Researcher: What surface does this minibinder cover on its target, a DUF4468 domain-containing protein from Paraflavitalea?
Target: MRSLLFILLIMSVDAEAQLPRNTLDQYEYAQEITLNAPDSLLKQRARNFFRQPFIIHWDSVAFVEAAHTGKGHIMMRINHWFSGFTVPIALTLEIEVKDNGYRYSIRHLEADKKNSIYLFPLEQKPEAVNSVVYEQLLQKTQRYIGSTISMLKRFMQGDL
Starting binder: MSNKYFKSKNPEAMARDTEANIRELEAAIEEAKKAGDKKKAYALEVVLRLAKQDLEDIRKSMQ

Predicted complex (target, then binder):
Amino acid sequence: MRSLLFILLIMSVDAEAQLPRNTLDQYEYAQEITLNAPDSLLKQRARNFFRQPFIIHWDSVAFVEAAHTGKGHIMMRINHWFSGFTVPIALTLEIEVKDNGYRYSIRHLEADKKNSIYLFPLEQKPEAVNSVVYEQLLQKTQRYIGSTISMLKRFMQGDL
Amino acid sequence: MSNKYFKSKNPEAMARDTEANIRELEAAIEEAKKAGDKKKAYALEVVLRLAKQDLEDIRKSMQ
């Protein structure tokens, strides 16, 4: 009985955050949303969202007919034992407006290291990164992106 | 050649920075409410919630 209970406790401690993956096995948050609003209004609402750096610090934005795209980063604070880390997480958000609705996609999640010539995609933990720190990084990424998506949906609905 | 380290910081200093950020957010929310900008106030409250969760995580890590 102790070994079974011990196994259950280890499994609970080792539970890994599950970020959604696309068909290429890459992290991607994507959803198609139907609204009964004109495309021109939805495009304006998307532009309004990109103009407000509430959660994501936008490094570049491009508003073209096919899609409204932003490349930005979130500053993540990771804590483990007696150490704190600040890790920038880069991402790409695309918003495609059509048919009185929109589709969003958040992809290319990468950890950006200060003074680094090396970025790593969040899909693959580098050996040099402690696994508990990596799991916290994934957990916080999911938390911040979830809040970003909620805020985006409010912008697209006209509520922000 | 690879730079694989994260920018490190003393956890107590990180907590103080987060507390300062929370105070700034609370002030910005009050200014938005006084200006009648309910939409900005709501968006800043989402950011505040994230910052408070960060502070809670930092304080837990120091126990």

Modeller: The binder's second helix crosses a nonpolar patch around target F54, I55 and M151 and reaches the basic K140 and R143. Its short strand and first helix lie near target G84 and F85. All structures and binding outcomes here are computational predictions, and none has been measured.

Researcher: Is K9N/K39A in the binder expected to enhance or reduce affinity?

Modeller: It is expected to enhance it, and becomes the working design. Loop residue N9 keeps the backbone hydrogen bond to target G84 and adds one to T86. In the second helix, A39 gives up lysine's contacts with target G158 and D159 but still touches L160. Either replacement could be responsible.

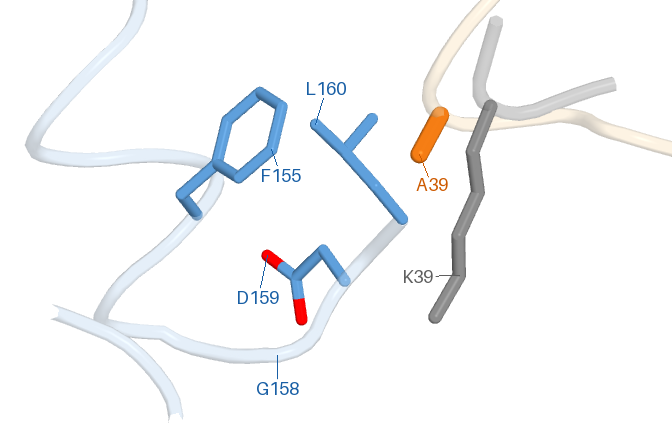
K39A near target F155, G158, D159 and L160, with the old side chain gray, the new one orange and target residues blue. These views use one predicted model apiece and draw its polar contacts as dashes; the discussion ignores those that don't recur across predictions.

Researcher: Does the A43G variant outperform the working design?

Modeller: Yes, it is predicted to, and it is carried forward. The alanine rests against target F54 and M151, whereas glycine only grazes them. Lost contact doesn't explain a gain, but removing the methyl group may let the second helix settle more comfortably.

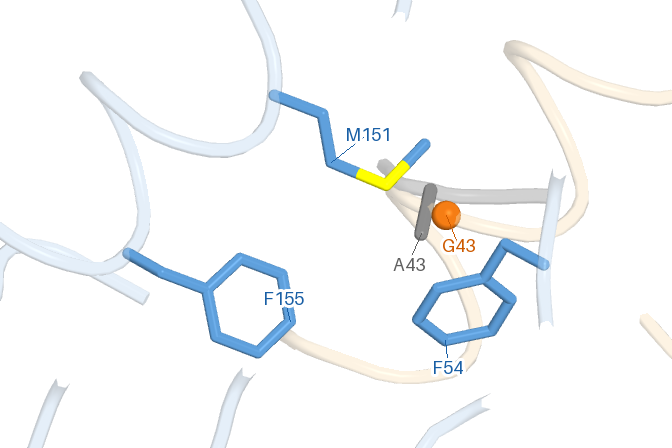
A43G beside target F54, M151 and F155.

Researcher: Rate M14F/V47T as positive, negative or null for affinity.

Modeller: Positive, the predictions say, so both join the working design. In the first helix, F14 keeps methionine's contacts with target R77 and G84 and spreads its ring across I78, N79 and F85. In the second, T47 touches target I55 as well as F54. The binder shifts, and its M1 backbone now hydrogen-bonds to target F54 and H57. The broader packing plausibly helps, though neither replacement is tested alone.

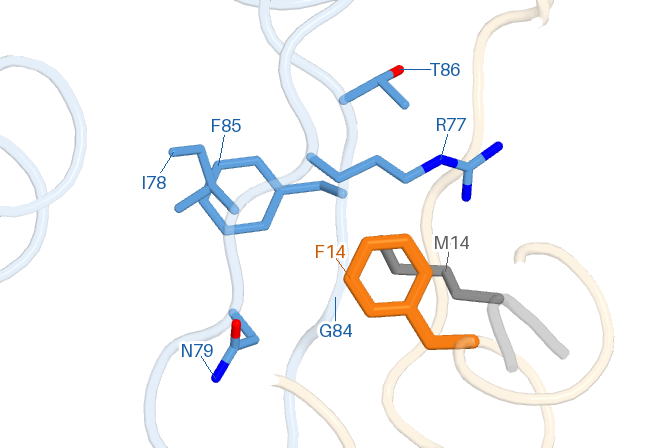
M14F among target R77, I78, N79, G84, F85 and T86.

Researcher: Does N9K/D17F lose or gain affinity?

Modeller: Neither, as modelled, so the working design stays. N9, which by now hydrogen-bonds to target S83, becomes a lysine that hardly reaches it. In the first helix, F17 trades a salt bridge with target R77 for contact with T86. Binder N21 and D54 form new bonds to R77, which may compensate.

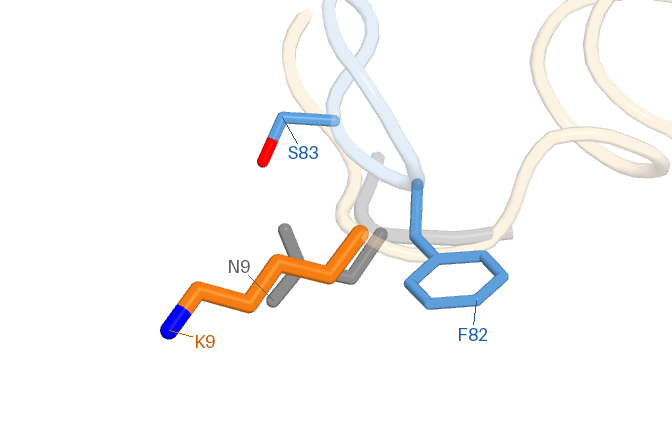
N9K near target F82 and S83.

Researcher: Should M1L/T18E enhance affinity or reduce it?

Modeller: A reduction is expected. At the binder's N-terminus, L1 loses the backbone hydrogen bonds to target F54 and H57. In the first helix, E18 turns a hydrogen bond with target R77 into a salt bridge. That sounds favorable, but may not make up for the loosened terminus.

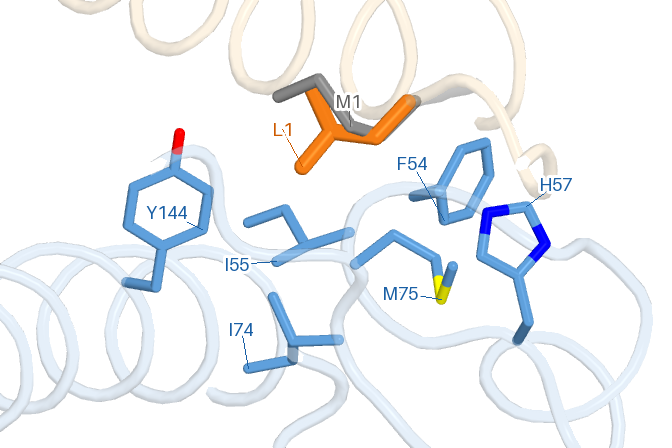
M1L near target F54, I55, H57, I74, M75 and Y144.

Researcher: Does S8M/D54E bind better than the working design?

Modeller: No, it is predicted to do far worse. In the strand, M8 loses serine's backbone hydrogen bond to target G84. Binder D54, in the second helix, bridges target K140 and R143 and hydrogen-bonds to Y144; of these, glutamate keeps only K140. The N-terminal bonds go too. Charge alone may be insufficient if the longer side chain misplaces it.

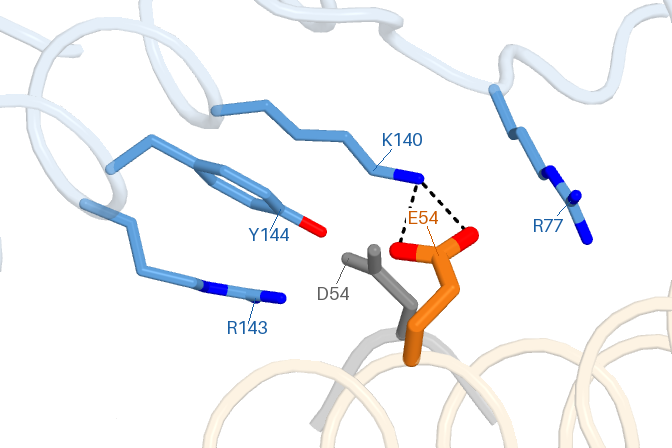
D54E among target R77, K140, R143 and Y144.

Researcher: How do you rate L44M/D54S: positive, negative or null?

Modeller: Strongly negative, by prediction. The variant can't be placed reliably on the target, so its contacts are unknown. Binder L44, in the second helix, normally lies against target F54. Serine lacks the charge for aspartate's salt bridges, a likely problem, though L44M may contribute.

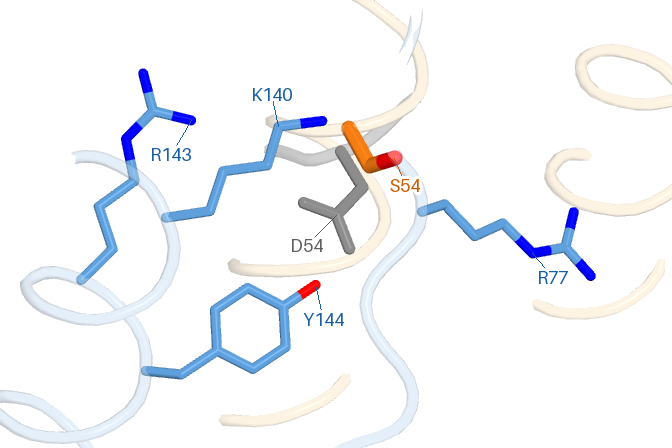
D54S with target R77, K140, R143 and Y144.

Researcher: Is affinity lost or gained with N9L/G43I?

Modeller: A large loss is predicted. L9 exchanges the hydrogen bond to target S83 for a backbone one to G84. I43 presses against target Q52, F54, M151 and F155, far more contact than glycine makes, yet the binder's N-terminal bonds disappear. Since glycine also beats alanine here, I infer that bulk props the helix away from its best fit, although N9L could share the blame.

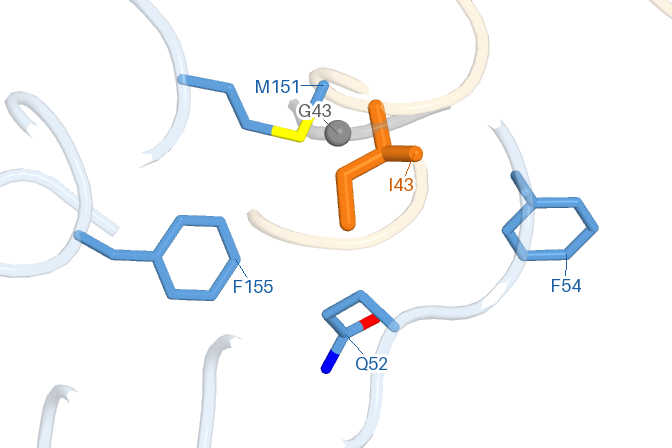
G43I against target Q52, F54, M151 and F155.

Researcher: Would you expect L50S to enhance or reduce affinity?

Modeller: To reduce it greatly, and no dependable binding arrangement is predicted. Binder L50, midway along the second helix, nestles against target I55, R143 and Y144. A small polar serine presumably leaves that space unfilled. As a lone replacement, it shows how much the predicted interface depends on this position.

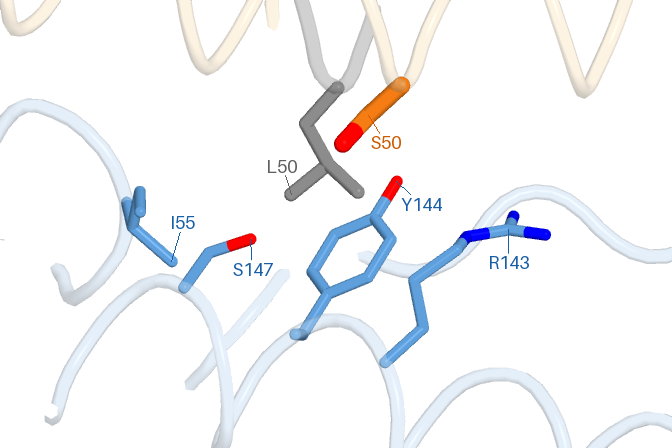
L50S near target I55, R143, Y144 and S147.

Researcher: Does F14M/Q53E outperform the working design?

Modeller: No, it underperforms in the prediction. In the second helix, E53 forms a salt bridge with target R143, which glutamine merely touches. But M14 loses the ring's contacts with target I78, N79 and F85, and the binder shifts, releasing its N-terminus from H57. The new charge pair apparently can't offset that.

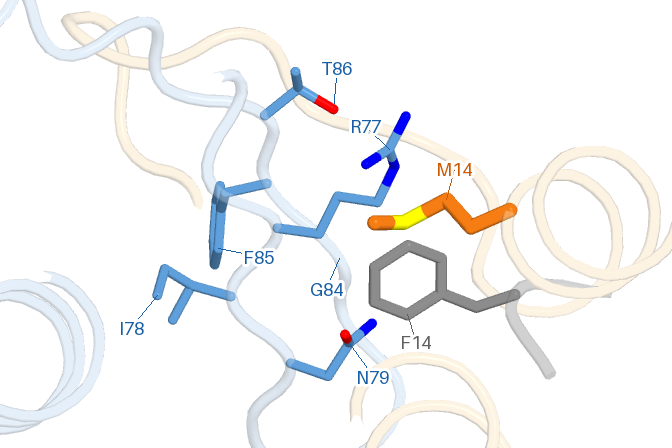
F14M beside target R77, I78, N79, G84, F85 and T86.

Researcher: Positive, negative or null for K7S/D54S?

Modeller: The computed effect is strongly negative, with no trustworthy placement. Binder K7, in the strand, ordinarily leans on target F85. D54S now appears in poor variants with different partners, which points toward the missing carboxylate without isolating it.

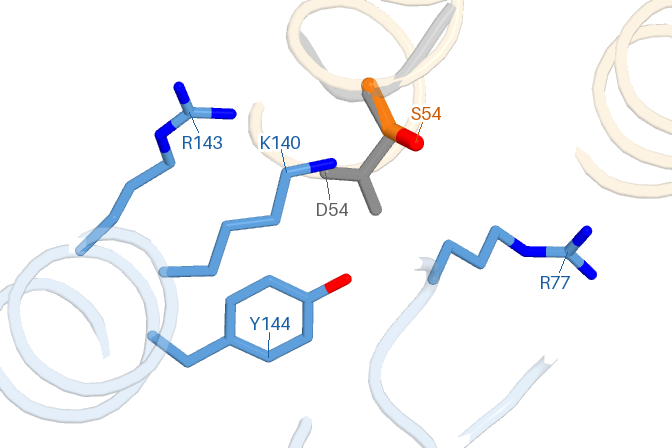
D54S, with the variant overlaid on the earlier design's pose, near target R77, K140, R143 and Y144.

Researcher: Does K7L/R49V lose or gain affinity?

Modeller: Neither is predicted, and the working design is unchanged. L7 only brushes target G84 and F85, so lysine's contact with F85 seems dispensable. Position 49, in the second helix, has no consistent contact with the target as either arginine or valine.

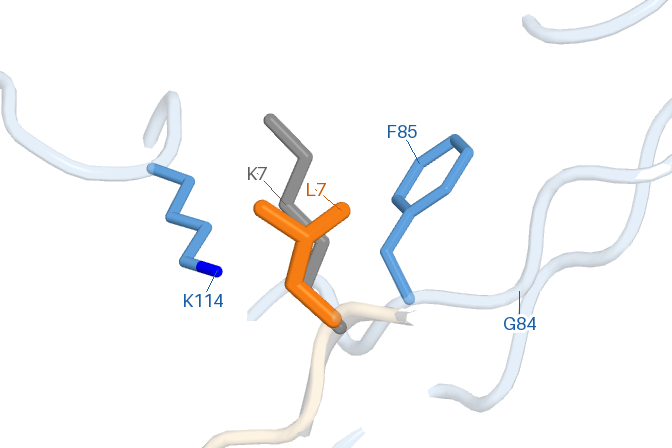
K7L near target G84, F85 and K114.

Researcher: Is N9D/L50W expected to be enhancing or reducing?

Modeller: Sharply reducing, in the prediction. D9 keeps the hydrogen bond to target S83. W50 reaches target I74 and hydrogen-bonds to S147, but leaves R143, while binder M1 loses its backbone bonds and F14 loses target F85. Tryptophan may be too large to fit without disturbing the rest, though the new charge at 9 could also matter.

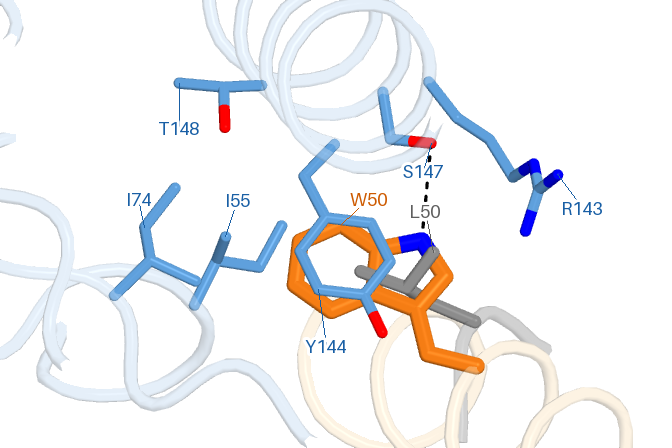
L50W among target I55, I74, R143, Y144, S147 and T148.

Researcher: Does D17F/D54Q beat the working design?

Modeller: No, it falls far short as modelled, and its position on the target is uncertain. Both replacements remove an acid facing basic target residues. D17F is tolerated alongside N9K, so suspicion falls on D54Q: glutamine can hydrogen-bond but cannot form salt bridges. Losing both acids near target R77 might compound the harm.

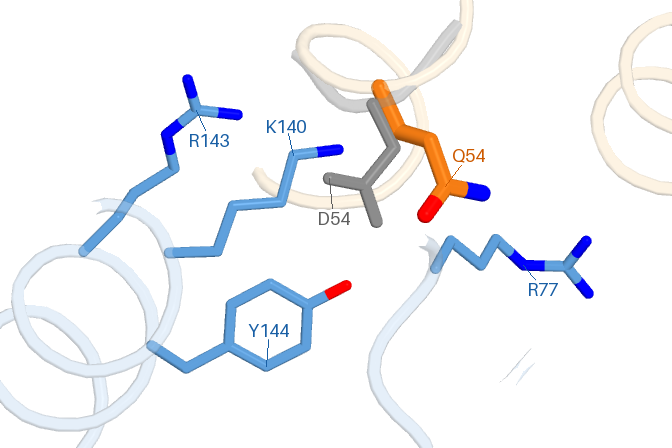
D54Q, with the variant overlaid on the earlier design's pose, beside target R77, K140, R143 and Y144.

Researcher: What is your rating for L50F/D57E?

Modeller: Negative for predicted affinity. F50 keeps leucine's contacts and adds target S147, while E57, further along the helix, retains the salt bridges to target K140 and R143. However, binder D54 loses its bridge to R143 and its packing against Y144. Either larger side chain might be crowding it.

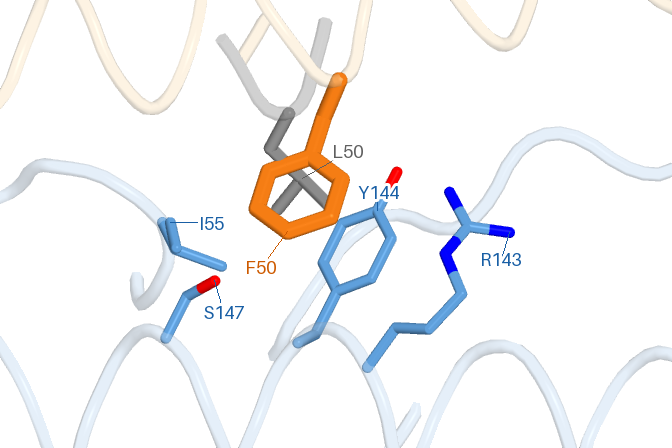
L50F against target I55, R143, Y144 and S147.

Researcher: Does P11W/I58Q lose affinity or gain it?

Modeller: It is predicted to lose affinity. Early in the first helix, W11 keeps proline's contact with target F82 and adds a backbone hydrogen bond. Late in the second, Q58 meets target N79, which isoleucine scarcely reaches. Meanwhile binder F14 loses N79, and T47 and D54 lose some packing, so the additions may come at the expense of better contacts.

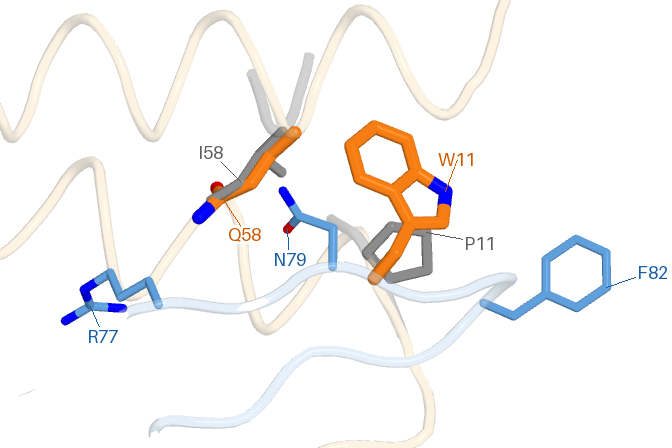
P11W and I58Q near target R77, N79 and F82.

Researcher: Is P11N/F14M expected to enhance or reduce affinity?

Modeller: It is expected to reduce it. N11 trades contact with target F82 for hydrogen bonds to N79 and the backbone of W81 and G84, while M14 loses I78 and N79. The binder shifts and its N-terminal bonds break, as with F14M/Q53E, suggesting that the phenylalanine helps hold this orientation.

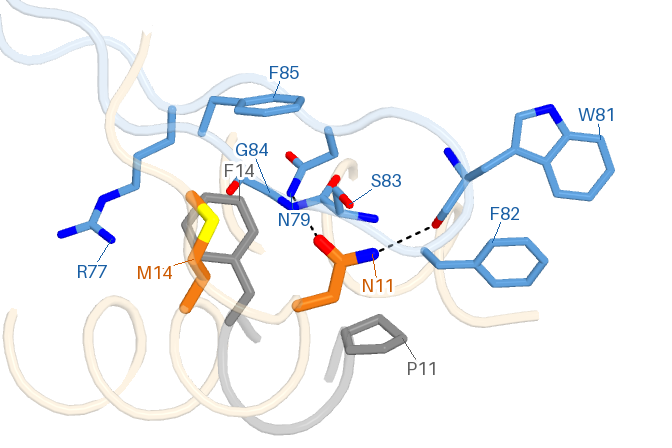
F14M and P11N among target R77, N79, W81, F82, S83, G84 and F85.

Researcher: Which design is best overall?

Modeller: The one carrying K9N/M14F/K39A/A43G/V47T. Its predicted binding is far better than the starting binder's, and its interface is modelled with confidence.
Final binder: MSNKYFKSNNPEAFARDTEANIRELEAAIEEAKKAGDKAKAYGLEVTLRLAKQDLEDIRKSMQ

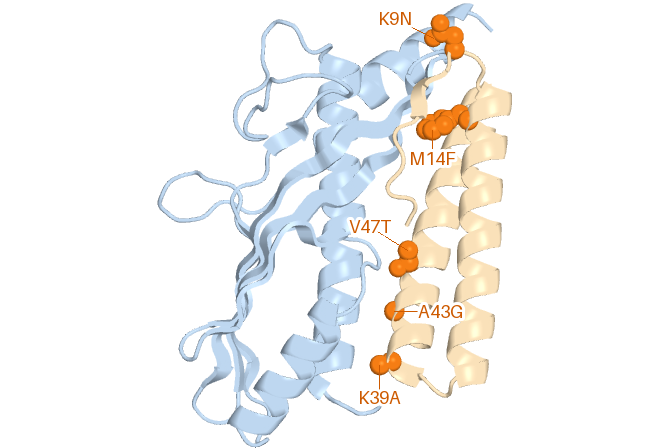
The whole final complex, with the target pale blue, the binder pale orange and side chains that differ from the start as orange spheres.

Researcher: What does this target want from a binder?

Modeller: The predictions favor a medium-sized hydrophobic side chain at binder position 50, leucine against target I55 and Y144, and a short acid at 54, aspartate reaching target K140, R143 and Y144. They favor an aromatic ring at 14, over target R77 to N79 and F85, and glycine at 43, facing target F54 and M151. Backbone hydrogen bonds from the binder's N-terminus and strand accompany the best design. Positions 7 and 49 look more forgiving.

They disfavor bulk at 43, serine or large rings at 50, and lengthening or neutralizing the acid at 54, although most of that evidence comes from paired replacements. An extra local contact is not enough for a predicted gain when established contacts elsewhere give way.